# Side-chain chemistry at an antibody interface with a TopBP1 BRCT domain

How does an antibody cover a greasy patch that has charges all around it? Nonpolar side chains need a close fit that excludes water, while charged groups need either water or a polar partner. A largely helical site on a BRCT domain of Xenopus laevis DNA topoisomerase 2-binding protein 1-A (TopBP1) poses both problems to the antibody Fv considered here. All structures are computed, and every verdict on binding comes from a prediction about the interface rather than a measurement.

Target sequence: IAEGAFSGWKVILNVDQTKEPGFKRLLQSGGAKVFAGHSSPLFKEASHLFADFSKLKPDEPRVNVAEAAAQGVNCLKPEYIADYLMKELPPPMNNYCL

Starting Fv: VH: QVQLVQSGAEVKKPGASVKVSCKGSGYDFEFNVYHWVRQAPGQRLEWIGEISAIVDVIYYNQKFKGRVTLTVDISASTAYMELSSLRSEDTAVYYCARQILRRGSIRRLDVWGQGTLVTVSS VL: DVVMTQSPLSLPVTPGEPASISCRSSQSVLESDGNNILNWYLQKPGQSPQLLIYGASNRFSGVPDRFSGSGSGTDFTLKISRVEAEDVGVYYCMQQFQRPLTFGQGTKVEIK

Folding the sequences together gives this model.
Amino acid sequence: IAEGAFSGWKVILNVDQTKEPGFKRLLQSGGAKVFAGHSSPLFKEASHLFADFSKLKPDEPRVNVAEAAAQGVNCLKPEYIADYLMKELPPPMNNYCL
Amino acid sequence: QVQLVQSGAEVKKPGASVKVSCKGSGYDFEFNVYHWVRQAPGQRLEWIGEISAIVDVIYYNQKFKGRVTLTVDISASTAYMELSSLRSEDTAVYYCARQILRRGSIRRLDVWGQGTLVTVSS
Amino acid sequence: DVVMTQSPLSLPVTPGEPASISCRSSQSVLESDGNNILNWYLQKPGQSPQLLIYGASNRFSGVPDRFSGSGSGTDFTLKISRVEAEDVGVYYCMQQFQRPLTFGQGTKVEIK
């Protein structure tokens, strides 16, 4: 992964727990800050939130996407990360909105 | 050396499932996208789908309408393709191929497995 | 789906002579960054496909300089300046501009 690919990203993750370490390794290897957890106080600092609720167990906590988006967080499907890395220019975020 | 090694040939009956493995070596397995492509006798190559190994992001060709499942096992450096509800027209050589997951790179399939013949006959 | 059309489908050649293969896409494969996401593969008899040219004109590592690619948008050409015996096989163009990824019919190059 190109160093600095995610420079300046401050990321909240709400993905399947078995996949979270892979997301974290990828994002950190590209220079992102990845928060522990997804509590609402983080929304003031975060730049991005990636969630896939379809992969969560019924009783797993789900981040409040509407609240995060209202505070300016880019709330996106995880596909954005893969497509962002595959293209020279960032893909349009509005195609990946949660 | 960079290579992809696939599991051996399979003979299946209609209605069965097949799972083909694709083991990568000589590079960092997890920072790649694994594509699956098949070639029926006398036909052009046909893309089945792709999976981004480290984040498990998957895209499928709609032609396969939920019959295909792509997975990876990073600890085993292996990608898998499972095709269910097999039909005789699924008889083909199935290939895995690698795309490096790197921003600024022009998308391409730079390393291919040797192919796995799947024969579906009644 | 982007339809890829190759011509000719069969190309017998005399060793040492040039060969030229055309690939046309049903829509542009030129990304906004200026890159054409159009790749060329060779499938030698009994082998898996191997990458020759990516991004319309970039030779992949280890590919001899007798292979060159050109074109933009919807019209692409692969040229072999002097065909050698090891160049026999089926040549495919492929777009990776949008999903599903699609291939041309293939051009079978063989020695007369």

Antibody residues carry H: for the heavy chain or L: for the light chain, and residues without a prefix belong to the target. Numbering runs sequentially along each chain and follows no antibody scheme.

In the starting model, CDR-H1 and CDR-H2 meet the target helix that carries K19, F23, R25 and L26. CDR-H2 also reaches the helix running from P78 to M86, whose far end is covered by CDR-H3. The light chain adds contacts around D83 and E88. Each candidate is made from, and compared with, the working design: the best so far, initially the starting Fv.

(1) The replacement H:I54F, in CDR-H2, is predicted to be strongly deleterious. The original isoleucine rests against target G22 and L26, where glycine's lack of a side chain lets it come close to the helix. The phenylalanine candidate cannot be placed reliably on the target, so its contacts are unknown. A rigid ring may simply be too large for this shallow spot. H:I54 stays.

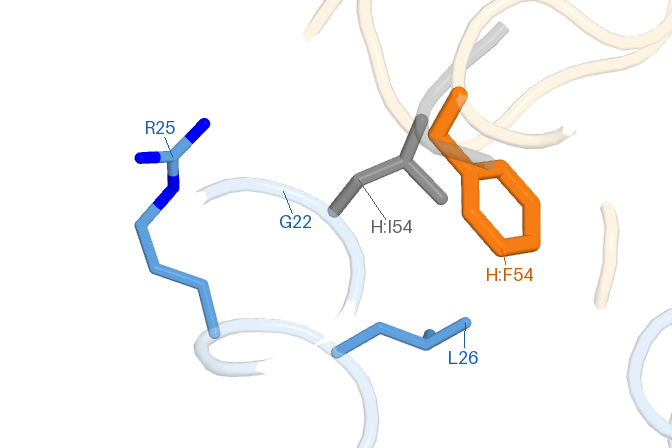
H:I54F beside target G22, R25 and L26, with the old side chain in gray, the new one in orange and target residues in blue. Throughout, dashed lines are the polar contacts of just the one model drawn; the text goes by what most predictions agree on, which may be fewer bonds.

(2) In CDR-H3, H:L101A is predicted to be strongly deleterious. Leucine lies against the nonpolar side chains of target L85 and M86, and the alanine candidate yields no dependable model of the complex. Trimming the side chain to a methyl group, with nothing else changed, probably leaves too little bulk against this helix. The working design keeps its leucine.

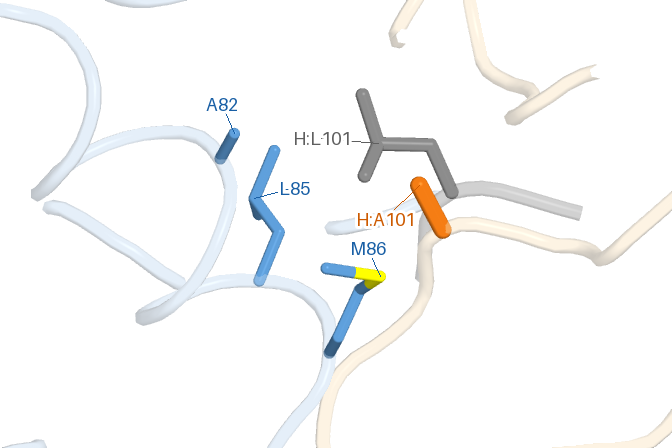
H:L101A with target A82, L85 and M86.

(3) Combining H:S52L and H:Y59N in CDR-H2 is predicted to be deleterious. H:S52 only grazes target A82 and M86, whereas H:Y59 leans on E79 and hydrogen-bonds to D83. The candidate's position on the target is too uncertain to show new contacts. Asparagine may be too short to do the tyrosine's work, but the two effects cannot be separated here, and the pair is set aside.

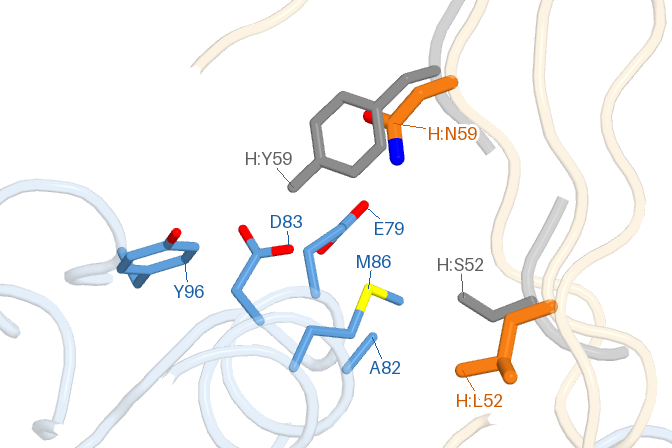
H:S52L and H:Y59N with target E79, A82, D83 and M86.

(4) H:D56E, which lengthens an acidic CDR-H2 side chain by one methylene, is predicted to be strongly beneficial. Aspartate sits against target K19 and forms a salt bridge with it, yet glutamate hardly meets that lysine. Elsewhere, H:Y59 settles against D83 and H:R102 against I1, while H:R103 loses its contact with P90. These shifts do not readily explain so large a gain, although the longer side chain might let the loops seat differently. H:E56 enters the working design.

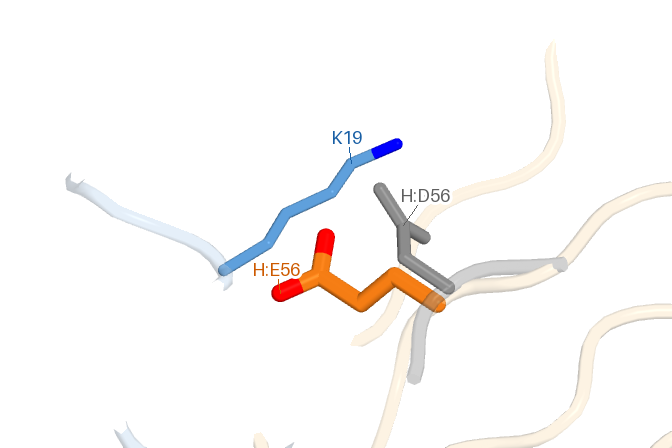
H:D56E next to target K19.

(5) Shortening an acid in CDR-H1 through H:E30D is predicted to be neutral. Both side chains form a salt bridge with target R25. Aspartate also lies closely against the arginine, as H:F31 and H:I54 now do, but the added contacts bring no clear advantage. The flexible arginine can presumably accommodate either length. H:E30 is retained.

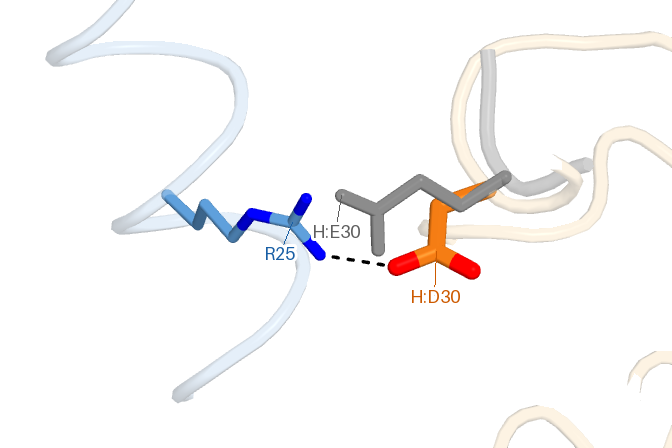
H:E30D next to target R25.

(6) The CDR-H3 replacement H:S105L is predicted to be neutral. Serine makes only glancing contact with target M86, and leucine does no more. A hydrophobic side chain generally helps when it becomes buried, and this position seems too peripheral for that. The working design is unchanged.

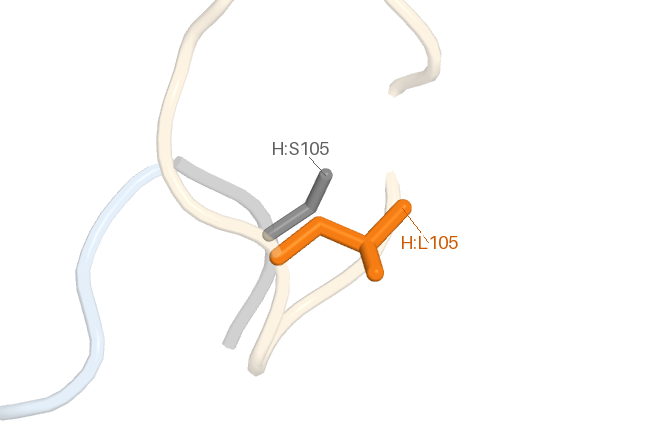
H:S105L, with no target residue near enough to be drawn.

(7) H:R103Y, in the same loop, is predicted to be strongly deleterious. Arginine lies along target Y84 and L85 and hydrogen-bonds to Y84 and the backbone of E88, while its own backbone bonds to that of L85. Tyrosine still meets Y84 and L85, but exchanges those bonds for a backbone hydrogen bond with I1 and a contact with A5. The end of a helix exposes carbonyl oxygens, which probably suit arginine's positive charge and hydrogen-bond donors better than a phenol. H:R103 remains.

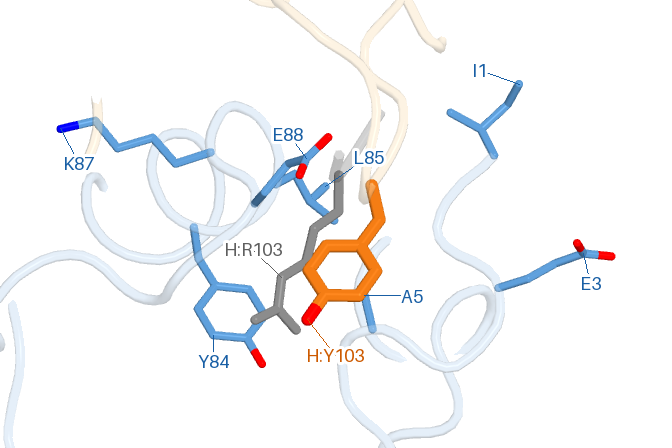
H:R103Y among target I1, A5, Y84, L85 and E88.

(8) At the neighboring position, H:R102F is predicted to be deleterious. Arginine rests on target I1, whereas phenylalanine skims I1, A2 and L85 without settling against any of them. Nonpolar neighbors do not guarantee a place for a ring, and a flexible chain may follow this edge of the site more easily. The arginine is kept.

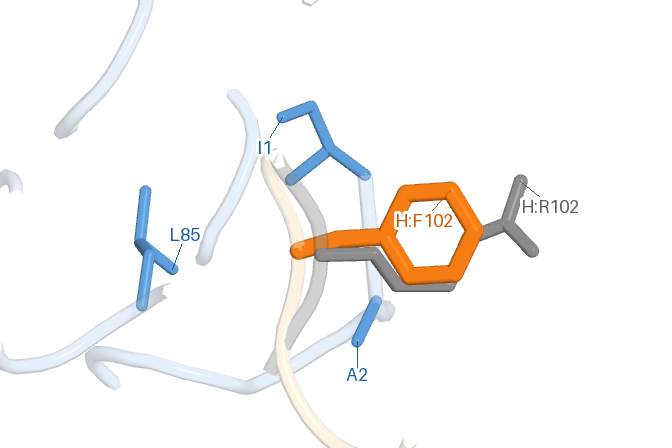
H:R102F with target I1, A2 and L85.

(9) Back in CDR-H2, H:V55I is predicted to be beneficial. Valine contacts target F23 and L26, and isoleucine keeps those partners while reaching I81 on the other helix. Nearby, H:V57 gains contact with P78, and H:Y59 lies less closely against D83. The extra carbon probably fills spare room between the helices while preserving valine's branched shape. H:I55 is carried forward alongside H:E56.

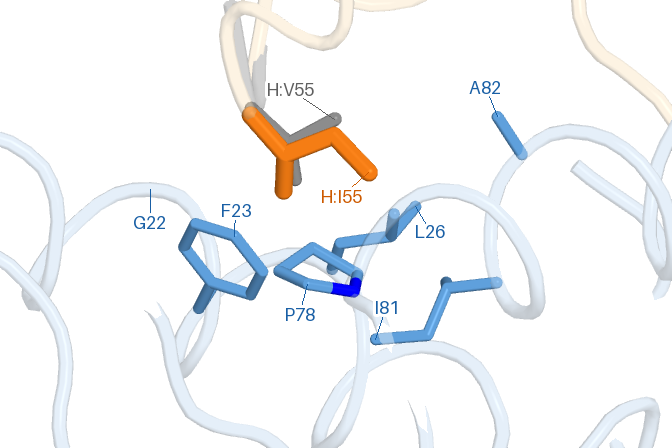
H:V55I among target F23, L26, P78 and I81.

(10) Exchanging leucine for its isomer in CDR-H3, H:L101I, is predicted to be strongly deleterious. Isoleucine retains the contacts with target L85 and M86 and adds I1, while H:I55 picks up A82. The contacts therefore do not account for the loss. One possibility is that branching next to the backbone strains this part of the loop. The replacement is dropped.

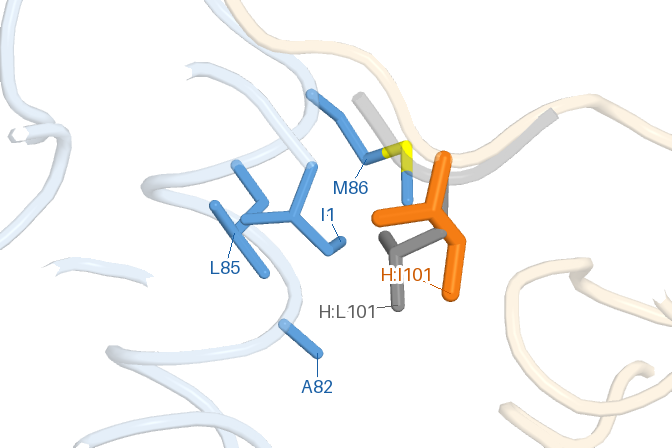
H:L101I with target I1, A82, L85 and M86.

(11) H:E30Q removes a charge from CDR-H1 and is predicted to be neutral. The salt bridge to target R25 becomes a hydrogen bond from the glutamine amide. Taken with the aspartate candidate, this suggests that a polar partner is enough for R25, perhaps because water weakens the pull between charges at the rim. H:E30 stays in place.

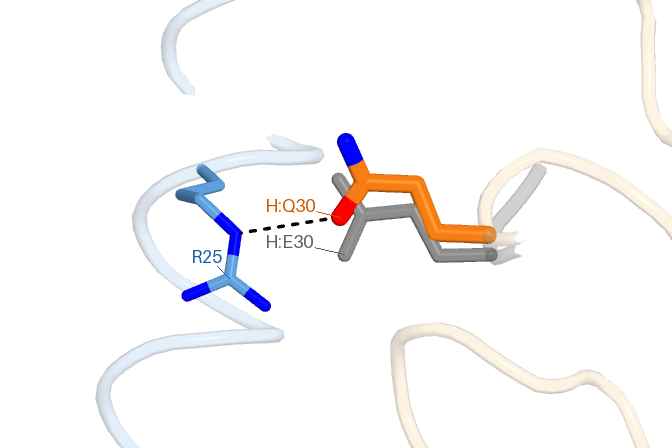
H:E30Q next to target R25.

(12) In CDR-L1, L:E31A is predicted to be strongly deleterious. In the working design this glutamate forms a salt bridge with target K87, whereas alanine merely sits against E88. H:R107 gains a salt bridge with E88, but H:R103 loses its bond to the E88 backbone and L:D33 parts from L89. The acid probably both balances K87 and helps align the antibody with this target loop. It is retained.

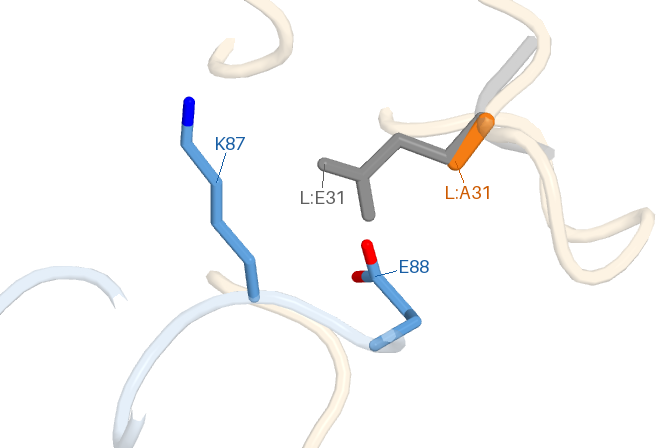
L:E31A with target K87 and E88.

(13) The candidate carrying H:R107Y in CDR-H3 is predicted to be strongly deleterious. Arginine lies against target M86 and hydrogen-bonds to its backbone, though it brings a positive charge close to K87. Tyrosine removes that repulsion and contacts both M86 and K87, bonding to their backbones, so the local contacts offer little explanation. However, H:R103 loses its hydrogen bond to Y84, which hints at a cost elsewhere in the loop. H:R107 stays.

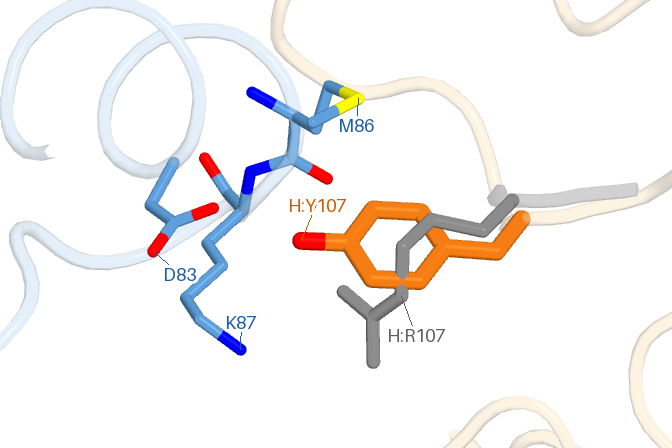
H:R107Y with target D83, M86 and K87.

(14) Together, H:Y59I in CDR-H2 and L:R99K in CDR-L3 are predicted to be strongly deleterious. Both original residues engage target D83, tyrosine through a hydrogen bond and arginine through a salt bridge. Lysine keeps the bridge, but isoleucine has no hydroxyl to offer and only brushes E79. H:I55 also loses I81 and H:V57 loses A82, while H:L101 gains A82. CDR-H2 may be seated less well, although this candidate alone cannot apportion the loss. Neither replacement is kept.

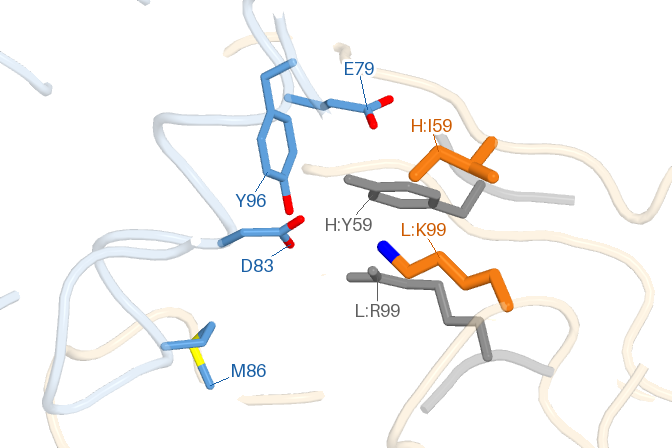
H:Y59I and L:R99K with target E79, D83, M86 and Y96.

(15) On its own, L:R99K is predicted to be deleterious. Here the salt bridge to target D83 disappears and lysine finds no lasting partner, although H:I55 gains contact with A82. Arginine's longer reach and broad guanidinium group probably hold the carboxylate more reliably. The penalty is smaller than for the preceding pair, suggesting that H:Y59I added a cost there. L:R99 remains.

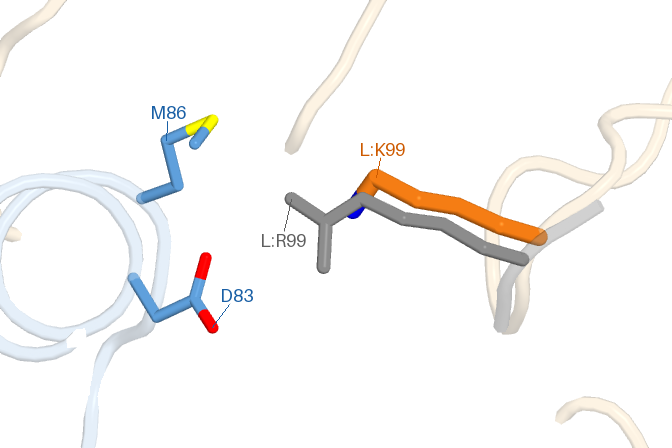
L:R99K with target D83 and M86.

(16) Pairing H:S52L in CDR-H2 with H:L101A in CDR-H3 is predicted to be beneficial. H:L52 sits against target A82, which serine only grazed, while H:A101 gives up M86 and keeps only faint contact with L85. Both replacements appeared earlier in candidates predicted to be deleterious, H:L101A alone and H:S52L with H:Y59N. Plausibly, the new leucine supplies bulk against the same helix from another loop, and the alanine makes room for it. The working design has also acquired H:E56 and H:I55 since then, so that coupling remains an inference. Both replacements are carried forward.

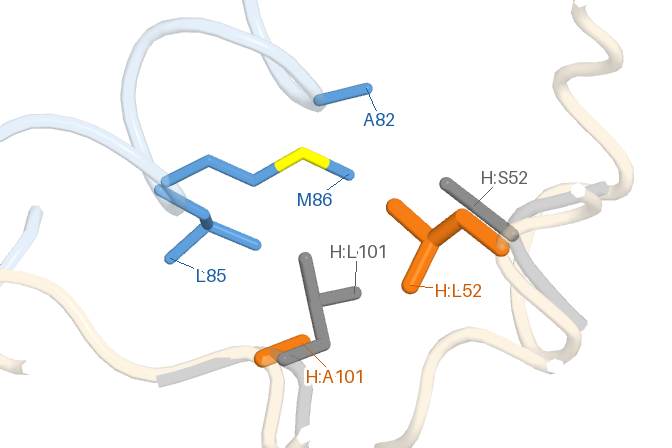
H:S52L and H:L101A with target A82, L85 and M86.

The best design of the series carries H:S52L, H:V55I, H:D56E and H:L101A. It is predicted to be far better than the starting Fv, and its interface is modelled with confidence.

Final Fv: VH: QVQLVQSGAEVKKPGASVKVSCKGSGYDFEFNVYHWVRQAPGQRLEWIGEILAIIEVIYYNQKFKGRVTLTVDISASTAYMELSSLRSEDTAVYYCARQIARRGSIRRLDVWGQGTLVTVSS VL: DVVMTQSPLSLPVTPGEPASISCRSSQSVLESDGNNILNWYLQKPGQSPQLLIYGASNRFSGVPDRFSGSGSGTDFTLKISRVEAEDVGVYYCMQQFQRPLTFGQGTKVEIK

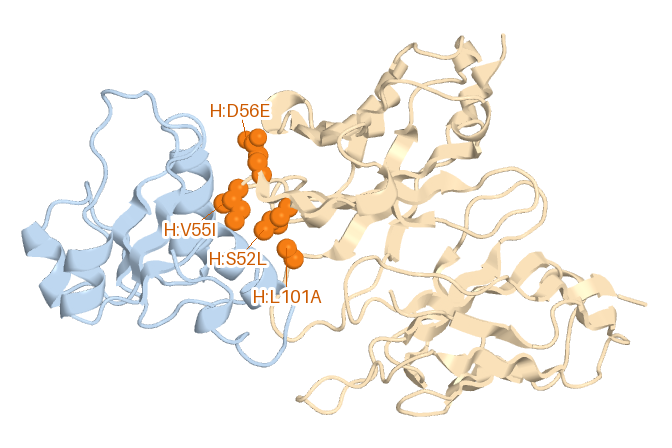
The whole final complex, with the target in pale blue, the antibody in pale orange and the side chains that differ from the start as orange spheres.

At the nonpolar center of this site, the predictions favor closely fitted aliphatic side chains: isoleucine at H:54 over target G22 and L26, and isoleucine at H:55 reaching F23, L26 and I81. Along the stretch from A82 to M86, they favor leucine at H:52 together with alanine at H:101. H:F31, H:V33 and H:V57 add further nonpolar contact, though no candidate varies them.

Around that center, the predictions favor specific polar partners. Target D83 is met by H:Y59 and L:R99, the backbone at the helix end by H:R103 and H:R107, and K87 by L:E31. Glutamate is preferred to aspartate at H:56 near K19. There is more freedom at H:30, where glutamate, aspartate and glutamine fare alike, and at H:105, which accepts serine or leucine.

The predictions argue against phenylalanine at H:54 or H:102, tyrosine at H:103 or H:107, and alanine in place of the acid at L:31. They also disfavor shrinking H:L101 on its own, and even conservative exchanges such as H:L101I and L:R99K. On this target, they reward a side chain's shape, reach and fit with its neighbors more consistently than added contact alone.